# Fitting an antibody Fv to a bacterial HicB-like antitoxin

This site asks a binder to cover greasy strand surfaces while also satisfying the charged side chains and backbone groups around them. The target is a bacterial HicB-like antitoxin domain-containing protein, and the binder is an antibody Fv. Structures and binding changes alike are computed predictions, not measurements.

Target: MRYQVKLNKIDQVYAIWCPALPGCWTVGDSEQEALDKIKYVIKDHLEGLDGLTKNAEFYYIEVK

Starting Fv: VH: QVQLVQSGAEVKKPGASVKVSCKASGYTSTGYYMNWVRQATGQGLEWMGGMVPELGLEGYAQKFQGRVTMTTNTAISTAYMELSSLRSEDTAVYYCVRIKLSQLLSSGPKNTIPWGQGTLVTVSS VL: QSVLTQPPSASGTPGQRVTISCSGSSSNTDLDPGSWYQQLPGTAPKLLIYSNNKRPSGVPDRFSGSKSGTSASLAIGGLQSEDEADYYCAARDKFRSHPGVFGGGTRLTVL

This is the structural model for those sequences.
């Protein structure tokens, strides 16, 4: 799965975020550090979503 | 020196919403992370979430996801935190906290971190 | 629930050295506790220690911090009556870089 990320340098800080996943952002000292960190933030966000549904009961209904 | 001044105390009924404001004054930079922390009476500090106004980025603690909205009006240097569907356990002092983005780096310089004076929100029937 | 554990209280007499601990749970390896806050009664918290062992300007050098793994420690030497306050450790996710977790707090009484 590929996610687009955006990066902006503000006051010597590289801010990076994933527009498709609200709340997924971080900062780094360099472009490479920001890229490395956002990968983990995205992964953790997606695993959190799976955790929220792991104990849920799933129902399938037919709509005629 | 940045100072943060919050709106006054509020009394709300269960099920209502509250919107607390936080106005920044003094010398400010453009790269900052405004966040919100609350403290129930006799309890510890609880991080609620925050945002980076320049980039429109936001992040909320899972406990508050779906009930909290944090916004800014950068023209008047004011941040807002709105908490909906209030319950008695939401009775707390709410603080705004301004952090420079450079302070989020492990290598970044550390100045004082300004806190607002706090806003008491009381939820009672 | 806090994932950072602090003793609920501590006490000392003037001139003593007091240590306050902060430990992460064994299941929470991504937390990086590195900050401490002081909260005097009726006031907002104030940053006391950052980056494990550094003091902001204006914080006396009798306050010191240390860290070992996922545990942090605040030491207060030469205890004074004005040090009577609540003390909170704070941690961040290693990758997110922004604060997200506080310890439960320790109430320090100066006898």
């Amino acid at each position: 799965m590929r996610y687009q990320v955006k990066l902006n340098k503000i006051d010597q800080v590289y801010a990076i975020w994933c527009p498709a996943l609200p709340g997924c952002w971080t900062v780094g000292d360099s472009e490479q550090e920001a890229l490395d960190k956002i990968k983990y933030v995205i992964k953790d966000h997606l695993e959190g979503l799976d955790g929220l549904t792991k104990n849920a009961e799933f129902y399938y209904i037919e709509v005629k | 020196q940045v100072q943060l001044v919050q709106s006054g105390a509020e009394v709300k009924k269960p099920g209502a919403s509250v919107k607390v404001s936080c106005k920044a004054s003094g010398y400010t930079s453009t790269g900052y992370y405004m966040n919100w922390v609350r403290q129930a009476t006799g309890q510890g500090l609880e991080w609620m979430g925050g945002m980076v106004p320049e980039l429109g980025l936001e992040g909320y603690a899972q406990k508050f996801q779906g009930r909290v909205t944090m916004t800014t009006n950068t023209a008047i240097s004011t941040a807002y935190m709105e908490l909906s569907s209030l319950r008695s356990e939401d009775t707390a002092v709410y603080y705004c906290v301004r952090i420079k983005l450079s302070q989020l780096l492990s290598s970044g310089p550390k100045n004082t971190i300004p806190w607002g004076q706090g806003t008491l929100v009381t939820v009672s029937s | 629930q806090s994932v950072l554990t602090q003793p609920p209280s501590a006490s000392g007499t003037p001139g003593q050295r007091v240590t306050i601990s902060c430990s992460g749970s064994s299941s929470n390896t991504d937390l990086d506790p590195g900050s401490w806050y002081q909260q005097l009664p009726g006031t907002a918290p104030k940053l006391l220690i950052y980056s494990n062992n550094k003091r902001p300007s204006g914080v006396p050098d009798r306050f010191s911090g240390s860290k070992s793994g996922t545990s942090a420690s605040l030491a207060i030497g030469g205890l004074q009556s004005e040090d009577e306050a609540d003390y909170y450790c704070a941690a961040r996710d290693k990758f997110r870089s922004h604060p997200g977790v506080f310890g439960g707090g320790t109430r320090l009484t100066v006898l």

The prefixes H: and L: mark the binder's heavy and light chains, each numbered sequentially, and target residues have no prefix. Each trial is compared with the incumbent, the best design so far.

## Trial 1: H:V52Y, H:L57F, H:E58S, H:L101M

In CDR-H2, H:V52 rests on W25, H:L57 touches W17 and W25, and H:E58 forms a backbone hydrogen bond with G23. H:L101, in CDR-H3, contacts I10 and V13. In this variant, the predicted interaction is weakened. H:F57 keeps both tryptophans, but H:Y52 shifts to I10, and H:S58 and H:M101 only graze the target. The ring at H:52 may be too bulky.

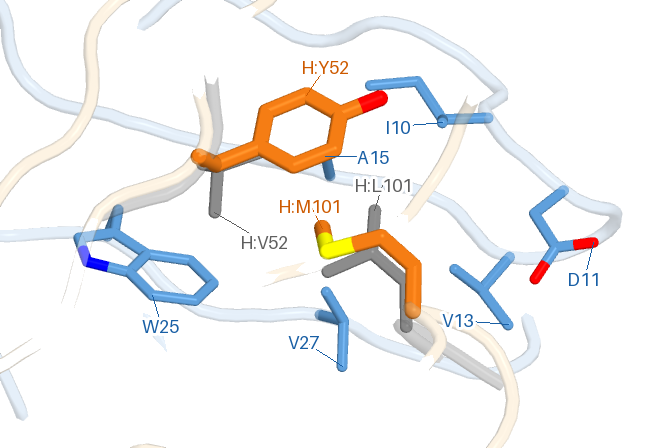
H:L101M and H:V52Y near I10, V13 and W25, with old side chains gray, new ones orange and target residues blue. Dashes in these pictures mark polar contacts in a single prediction; the description keeps to bonds found in a majority of the models.

## Trial 2: H:S102K, H:L105W, L:F95I

H:S102 skims V13, and H:L105 covers V13, V27, G28 and D29. In CDR-L3, L:F95 lies against Y40 and bonds to T26 through its backbone. The combination is predicted to reduce affinity. H:K102 gains V13 and L:I95 adds V41, while H:W105 leaves V13 and G28 for E33 and K37, perhaps fitting the strands less well.

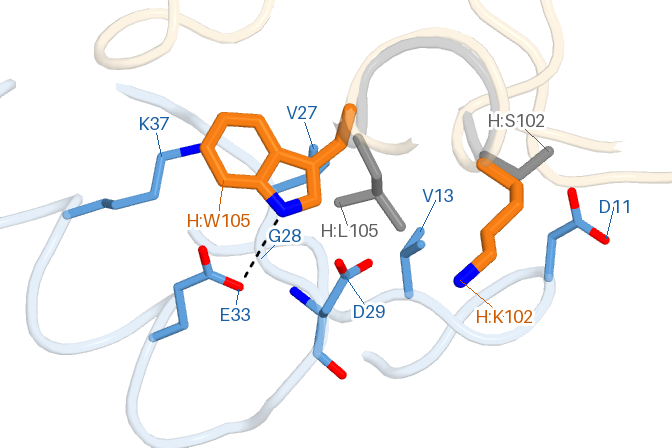
H:L105W and H:S102K beside V13, V27, D29 and E33.

## Trial 3: H:E54D, H:E58P, H:L101H

H:E54 and H:L101 both touch I10, and H:E58 pairs with the G23 backbone. These changes produce far weaker predicted binding. The variant cannot be placed reliably on the target, so contacts offer no explanation.

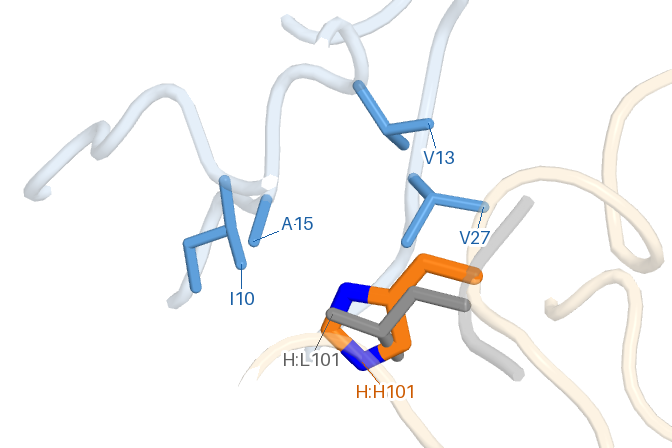
H:L101H with I10, V13, A15 and V27.

## Trial 4: H:V52I, H:L104N, L:F95R, L:R96I

H:V52 touches W25, and H:L104 spans W25 and V27. L:F95 and L:R96 bond to T26 through their backbones, the former meeting Y40, the latter V41 and, by a salt bridge, D44. The variant performs far worse than the incumbent in the prediction. H:I52 keeps W25 and L:R95 takes over the salt bridge, but H:N104 disengages and both T26 bonds disappear. Losing nonpolar cover and backbone anchoring together probably matters.

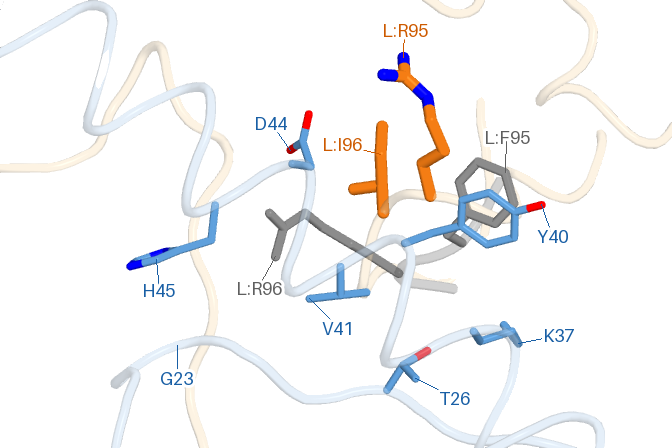
L:F95R and L:R96I near T26, Y40, V41 and D44.

## Trial 5: H:K100T, H:G108R, L:F95Y

H:K100 and H:G108, in CDR-H3, have no lasting contacts, while L:F95 engages T26 and Y40. The modelled interaction is strengthened, and all three changes are carried forward. H:R108 forms a salt bridge with D29 and bonds to the Q12 backbone, and L:Y95 adds packing on K37. H:T100 only brushes D11, which trades its bond with H:G31 for bonds with H:L101 and H:S102. Better pairing of the acidic loops plausibly helps, though no single change can be credited.

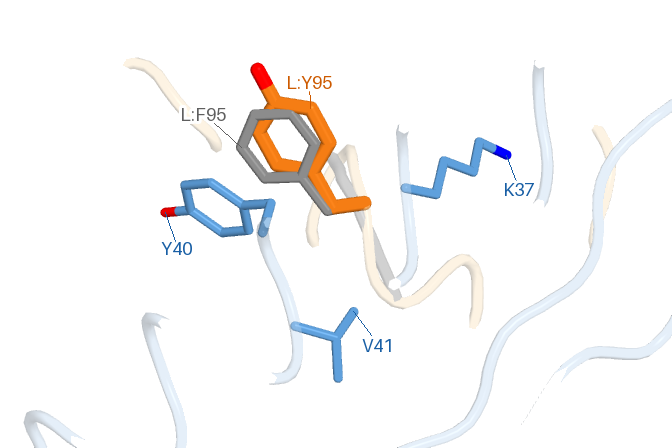
L:F95Y beside K37, Y40 and V41.

## Trial 6: H:E58D, H:L104V, H:R108K, L:S97K

H:E58 now bonds to W25 through its backbone, H:L104 covers W25 and V27, H:R108 holds Q12 and D29, and L:S97 bonds to K37. The set is computed to lower affinity. L:K97 reaches G23 and W25, but H:D58 loses its bond, H:V104 loses W25, and H:K108 keeps only D29. The shorter heavy-chain replacements may lack the necessary reach.

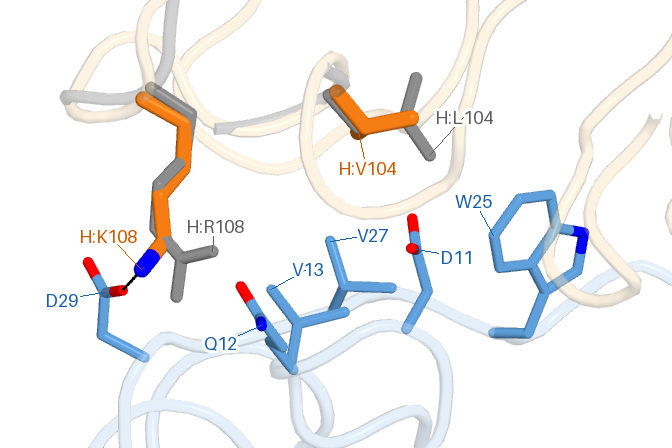
H:R108K and H:L104V near Q12, W25, V27 and D29.

## Trial 7: H:L57S, H:S102K, L:S97Q

H:L57 lies on W17 and W25, H:S102 bonds to D11, and L:S97 bonds to K37. Predicted binding is essentially unaltered, and the incumbent stays. H:S57 withdraws and H:K102 trades D11 for V13. L:Q97 engages W25 and T26, and H:L55 spreads onto A15 and W25, possibly offsetting those losses.

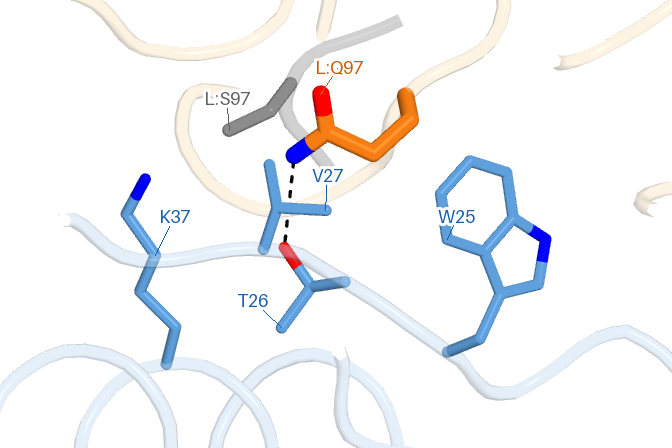
L:S97Q with W25, T26, V27 and K37.

## Trial 8: H:E58T, H:L101M, L:S97P, L:P99I

H:E58 bonds to W25, H:L101 engages I10 and D11, L:S97 bonds to K37, and L:P99 has no steady partner. The variant is predicted to outperform the incumbent, and all four changes are kept. H:T58 and H:M101 preserve the old contacts, L:P97 gives up K37, and L:I99 remains unengaged. Elsewhere, H:L55 regains N8 and H:L104 loses V27. These contacts do not explain the gain, which might involve loop shape.

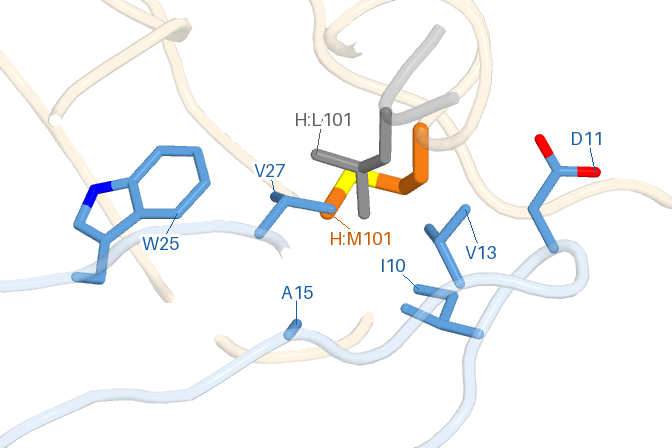
H:L101M among I10, D11, V13 and W25.

## Trial 9: H:M101L, H:P109N, L:H98F

H:M101 engages I10 and D11, H:P109 has no stable contact, and L:H98 leans on W25. The computed interaction is preserved, leaving the incumbent in place. H:L101 and L:F98 keep the same partners and H:N109 finds none, suggesting that leucine and methionine serve similarly at H:101.

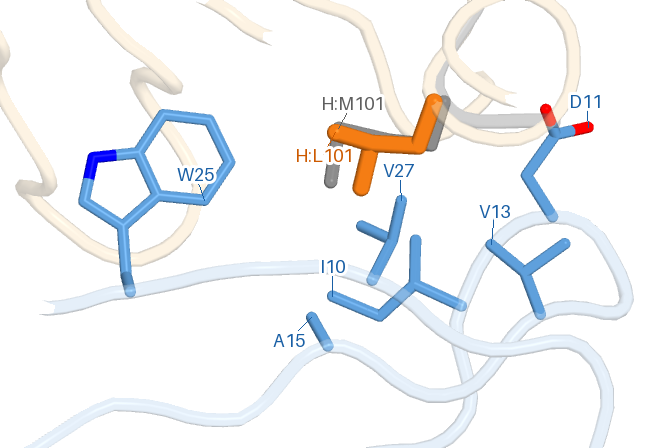
H:M101L beside I10, D11, V13 and W25.

## Trial 10: L:T29K, L:R92S, L:H98F

L:T29, in CDR-L1, and L:R92, in CDR-L3, lack steady contacts, while L:H98 touches W25. The changes are affinity-neutral in the prediction and are not kept. L:K29 and L:S92 remain unengaged, and L:F98 again meets W25, which apparently accepts either ring.

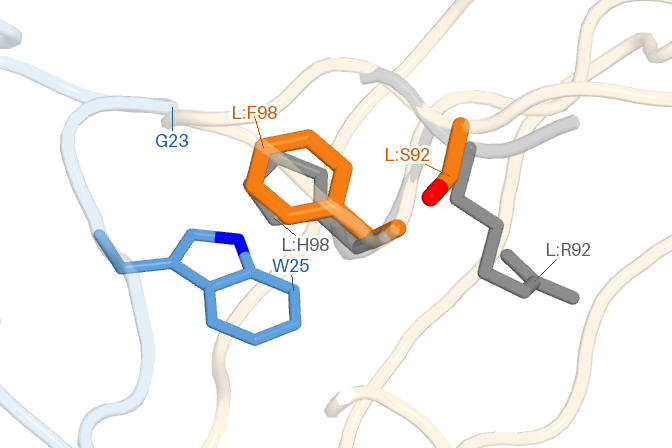
L:H98F and L:R92S, shown with G23 and W25.

## Trial 11: H:G59D, H:S102T, H:L105R

H:G59 grazes W25, H:S102 bonds to D11, and H:L105 covers V13 and V27 through D29. The result is weaker predicted binding. H:D59 stays marginal and H:T102 adds a bond to Q12. H:R105 forms salt bridges with D29 and E33, but abandons V13 and G28 and approaches the like-charged K37. H:T100 and H:S107 also lose bonds to D11 and D29. The new ion pairs apparently fail to repay these costs.

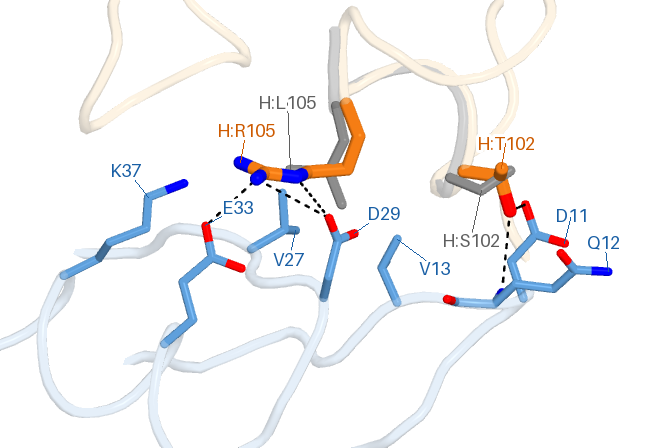
H:L105R and H:S102T near D11, Q12, D29, E33 and K37.

## Trial 12: H:E54R, H:L57T, H:S107T, L:Y95F

H:E54 touches I10, H:L57 both tryptophans, H:S107 D29, and L:Y95 T26, K37 and Y40. The variant is modelled to fare worse than the incumbent. The replacements keep these partners, except that H:T57 loses W17. That loss alone is a doubtful cause, since trial 7 tolerates it. Broken contacts between H:L55 and N8 and between H:M101 and D11 may contribute.

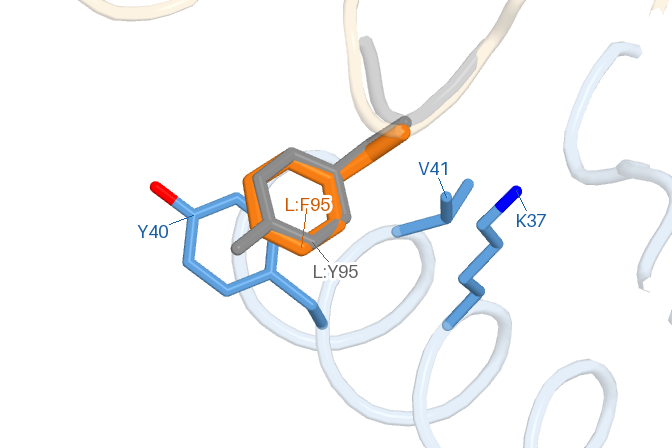
L:Y95F with K37, Y40 and V41.

## Trial 13: H:Y33W, H:E54L, H:L55I, L:D30N

H:Y33, in CDR-H1, sits on W25, H:E54 on I10, and H:L55 on N8, I10 and W17. L:D30 bonds to Y40. The predicted interaction weakens. Only the contact between H:55 and N8 disappears, too little to explain the decline convincingly.

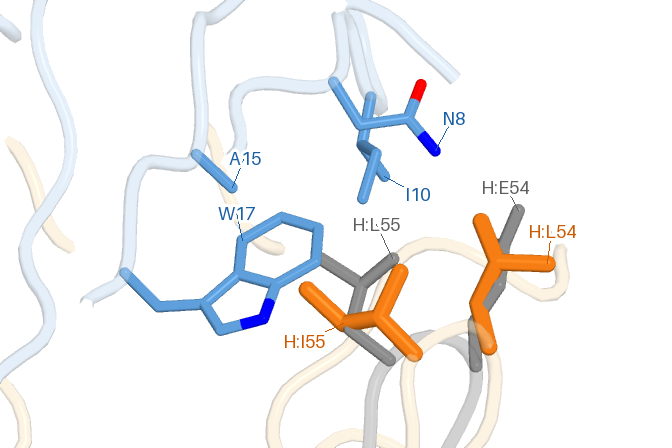
H:L55I and H:E54L near N8, I10, A15 and W17.

## Trial 14: H:V52E, H:L55I, H:S107V, H:R108Y

H:V52 touches W25, and H:L55 spans N8, I10 and W17. H:S107 and H:R108 both hold D29, the latter also Q12. Predicted affinity is about the same, so the incumbent remains. H:E52 and H:V107 make only glancing contact, while H:I55 retains its partners. H:Y108 packs on V13 and hydrogen-bonds to D29, suggesting that a neutral donor can replace the salt bridge.

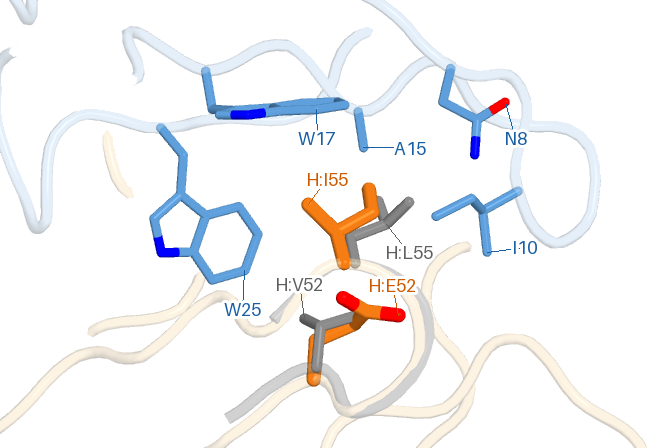
H:L55I and H:V52E beside N8, I10, W17 and W25.

## Trial 15: H:L104A, L:Y95N, L:R96Y, L:P97S

H:L104 rests on W25, L:Y95 engages T26, K37 and Y40, L:R96 holds V41 and D44, and L:P97 skims T26. The changes yield weaker modelled binding. L:N95 keeps its partners and L:S97 gains hydrogen bonds, but H:A104 leaves W25 and L:Y96 offers D44 only a neutral hydrogen bond. Lost packing and charge pairing are likely contributors.

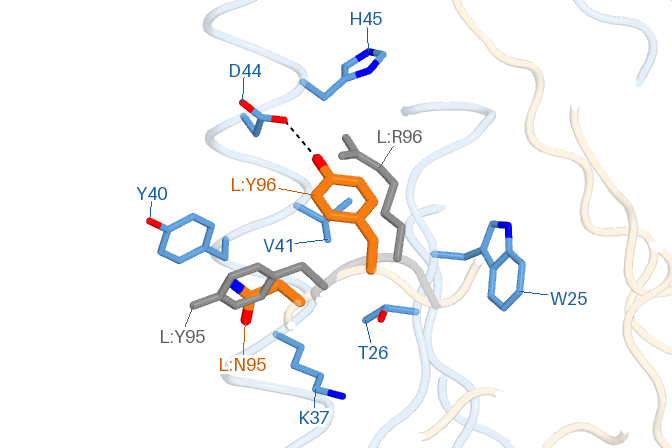
L:R96Y and L:Y95N near T26, Y40, V41 and D44.

## Trial 16: H:R108K, L:Y95T, L:R96G

H:R108 links Q12 and D29, L:Y95 engages T26, K37 and Y40, and L:R96 grips V41 and D44. The prediction places this variant far below the incumbent. H:K108 loses Q12, L:T95 loses K37, and L:G96 has no side chain to reach D44. Stripping support from the target's helix probably accounts for much of the drop.

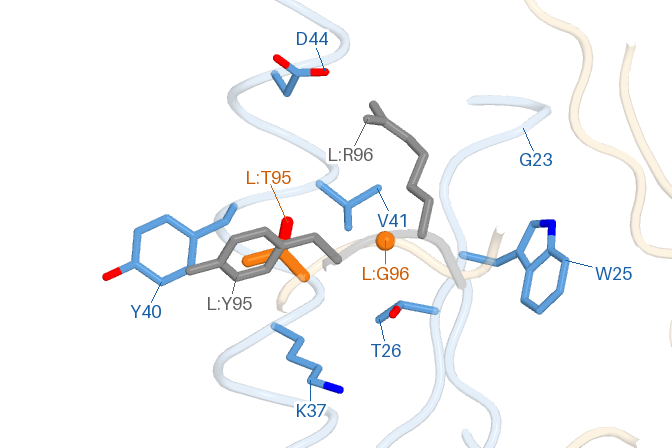
L:Y95T and L:R96G with K37, Y40, V41 and D44.

## Trial 17: H:V52F, H:L57I, H:T58M, L:H98Y

All four original residues meet W25, H:T58 through a backbone bond, and H:L57 also touches W17. The computed interaction is weakened. H:I57 keeps its contacts and L:Y98 adds a bond to W25, but H:M58 loses its own and H:F52 moves to I10. The echo of trial 1 suggests that a ring at H:52 fits poorly.

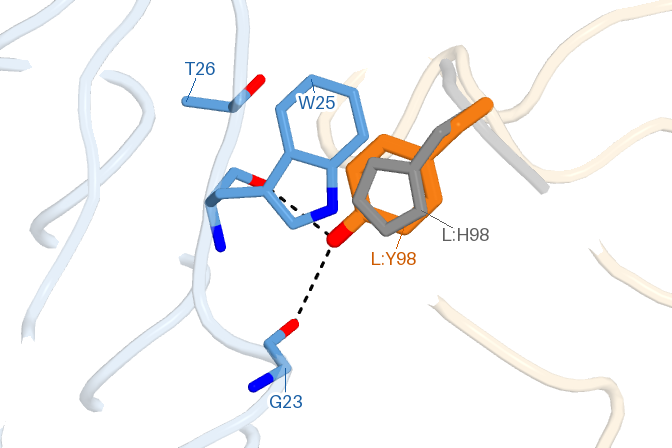
L:H98Y beside G23, W25 and T26.

## The resulting design

The best design comes from trial 8 and carries H:E58T, H:K100T, H:L101M, H:G108R, L:F95Y, L:S97P and L:P99I. It is predicted to bind better than the start, with moderate confidence in the modelled interface.

Final Fv: VH: QVQLVQSGAEVKKPGASVKVSCKASGYTSTGYYMNWVRQATGQGLEWMGGMVPELGLTGYAQKFQGRVTMTTNTAISTAYMELSSLRSEDTAVYYCVRITMSQLLSSRPKNTIPWGQGTLVTVSS VL: QSVLTQPPSASGTPGQRVTISCSGSSSNTDLDPGSWYQQLPGTAPKLLIYSNNKRPSGVPDRFSGSKSGTSASLAIGGLQSEDEADYYCAARDKYRPHIGVFGGGTRLTVL

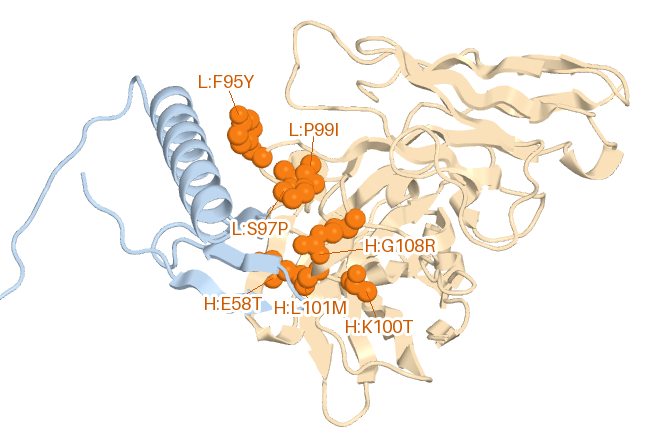
The final complex, with the target pale blue, the binder pale orange and changed side chains as orange spheres.

## What the target wants

Because changes come in groups, these preferences are inferences. On the strands, the predictions favor nonpolar cover for I10, V13, W17, W25 and V27: leucine at H:104 and H:105, leucine or methionine at H:101, and an aliphatic side chain at H:55. W25 also takes rings from H:33 and L:98 and a backbone bond from H:58.

At the acidic loops, they favor hydrogen bonds to D11 from H:100 through H:102, and arginine or tyrosine at H:108 for D29. On the helix, they favor tyrosine at L:95 against K37 and Y40, and arginine at L:96 for V41 and D44. Every variant replacing that arginine has weaker predicted binding.

The predictions argue against rings at H:52, smaller residues at H:104, tryptophan or arginine at H:105, and lysine at H:108. Replacing H:E54 also accompanies only predicted losses, for reasons the contacts leave unclear.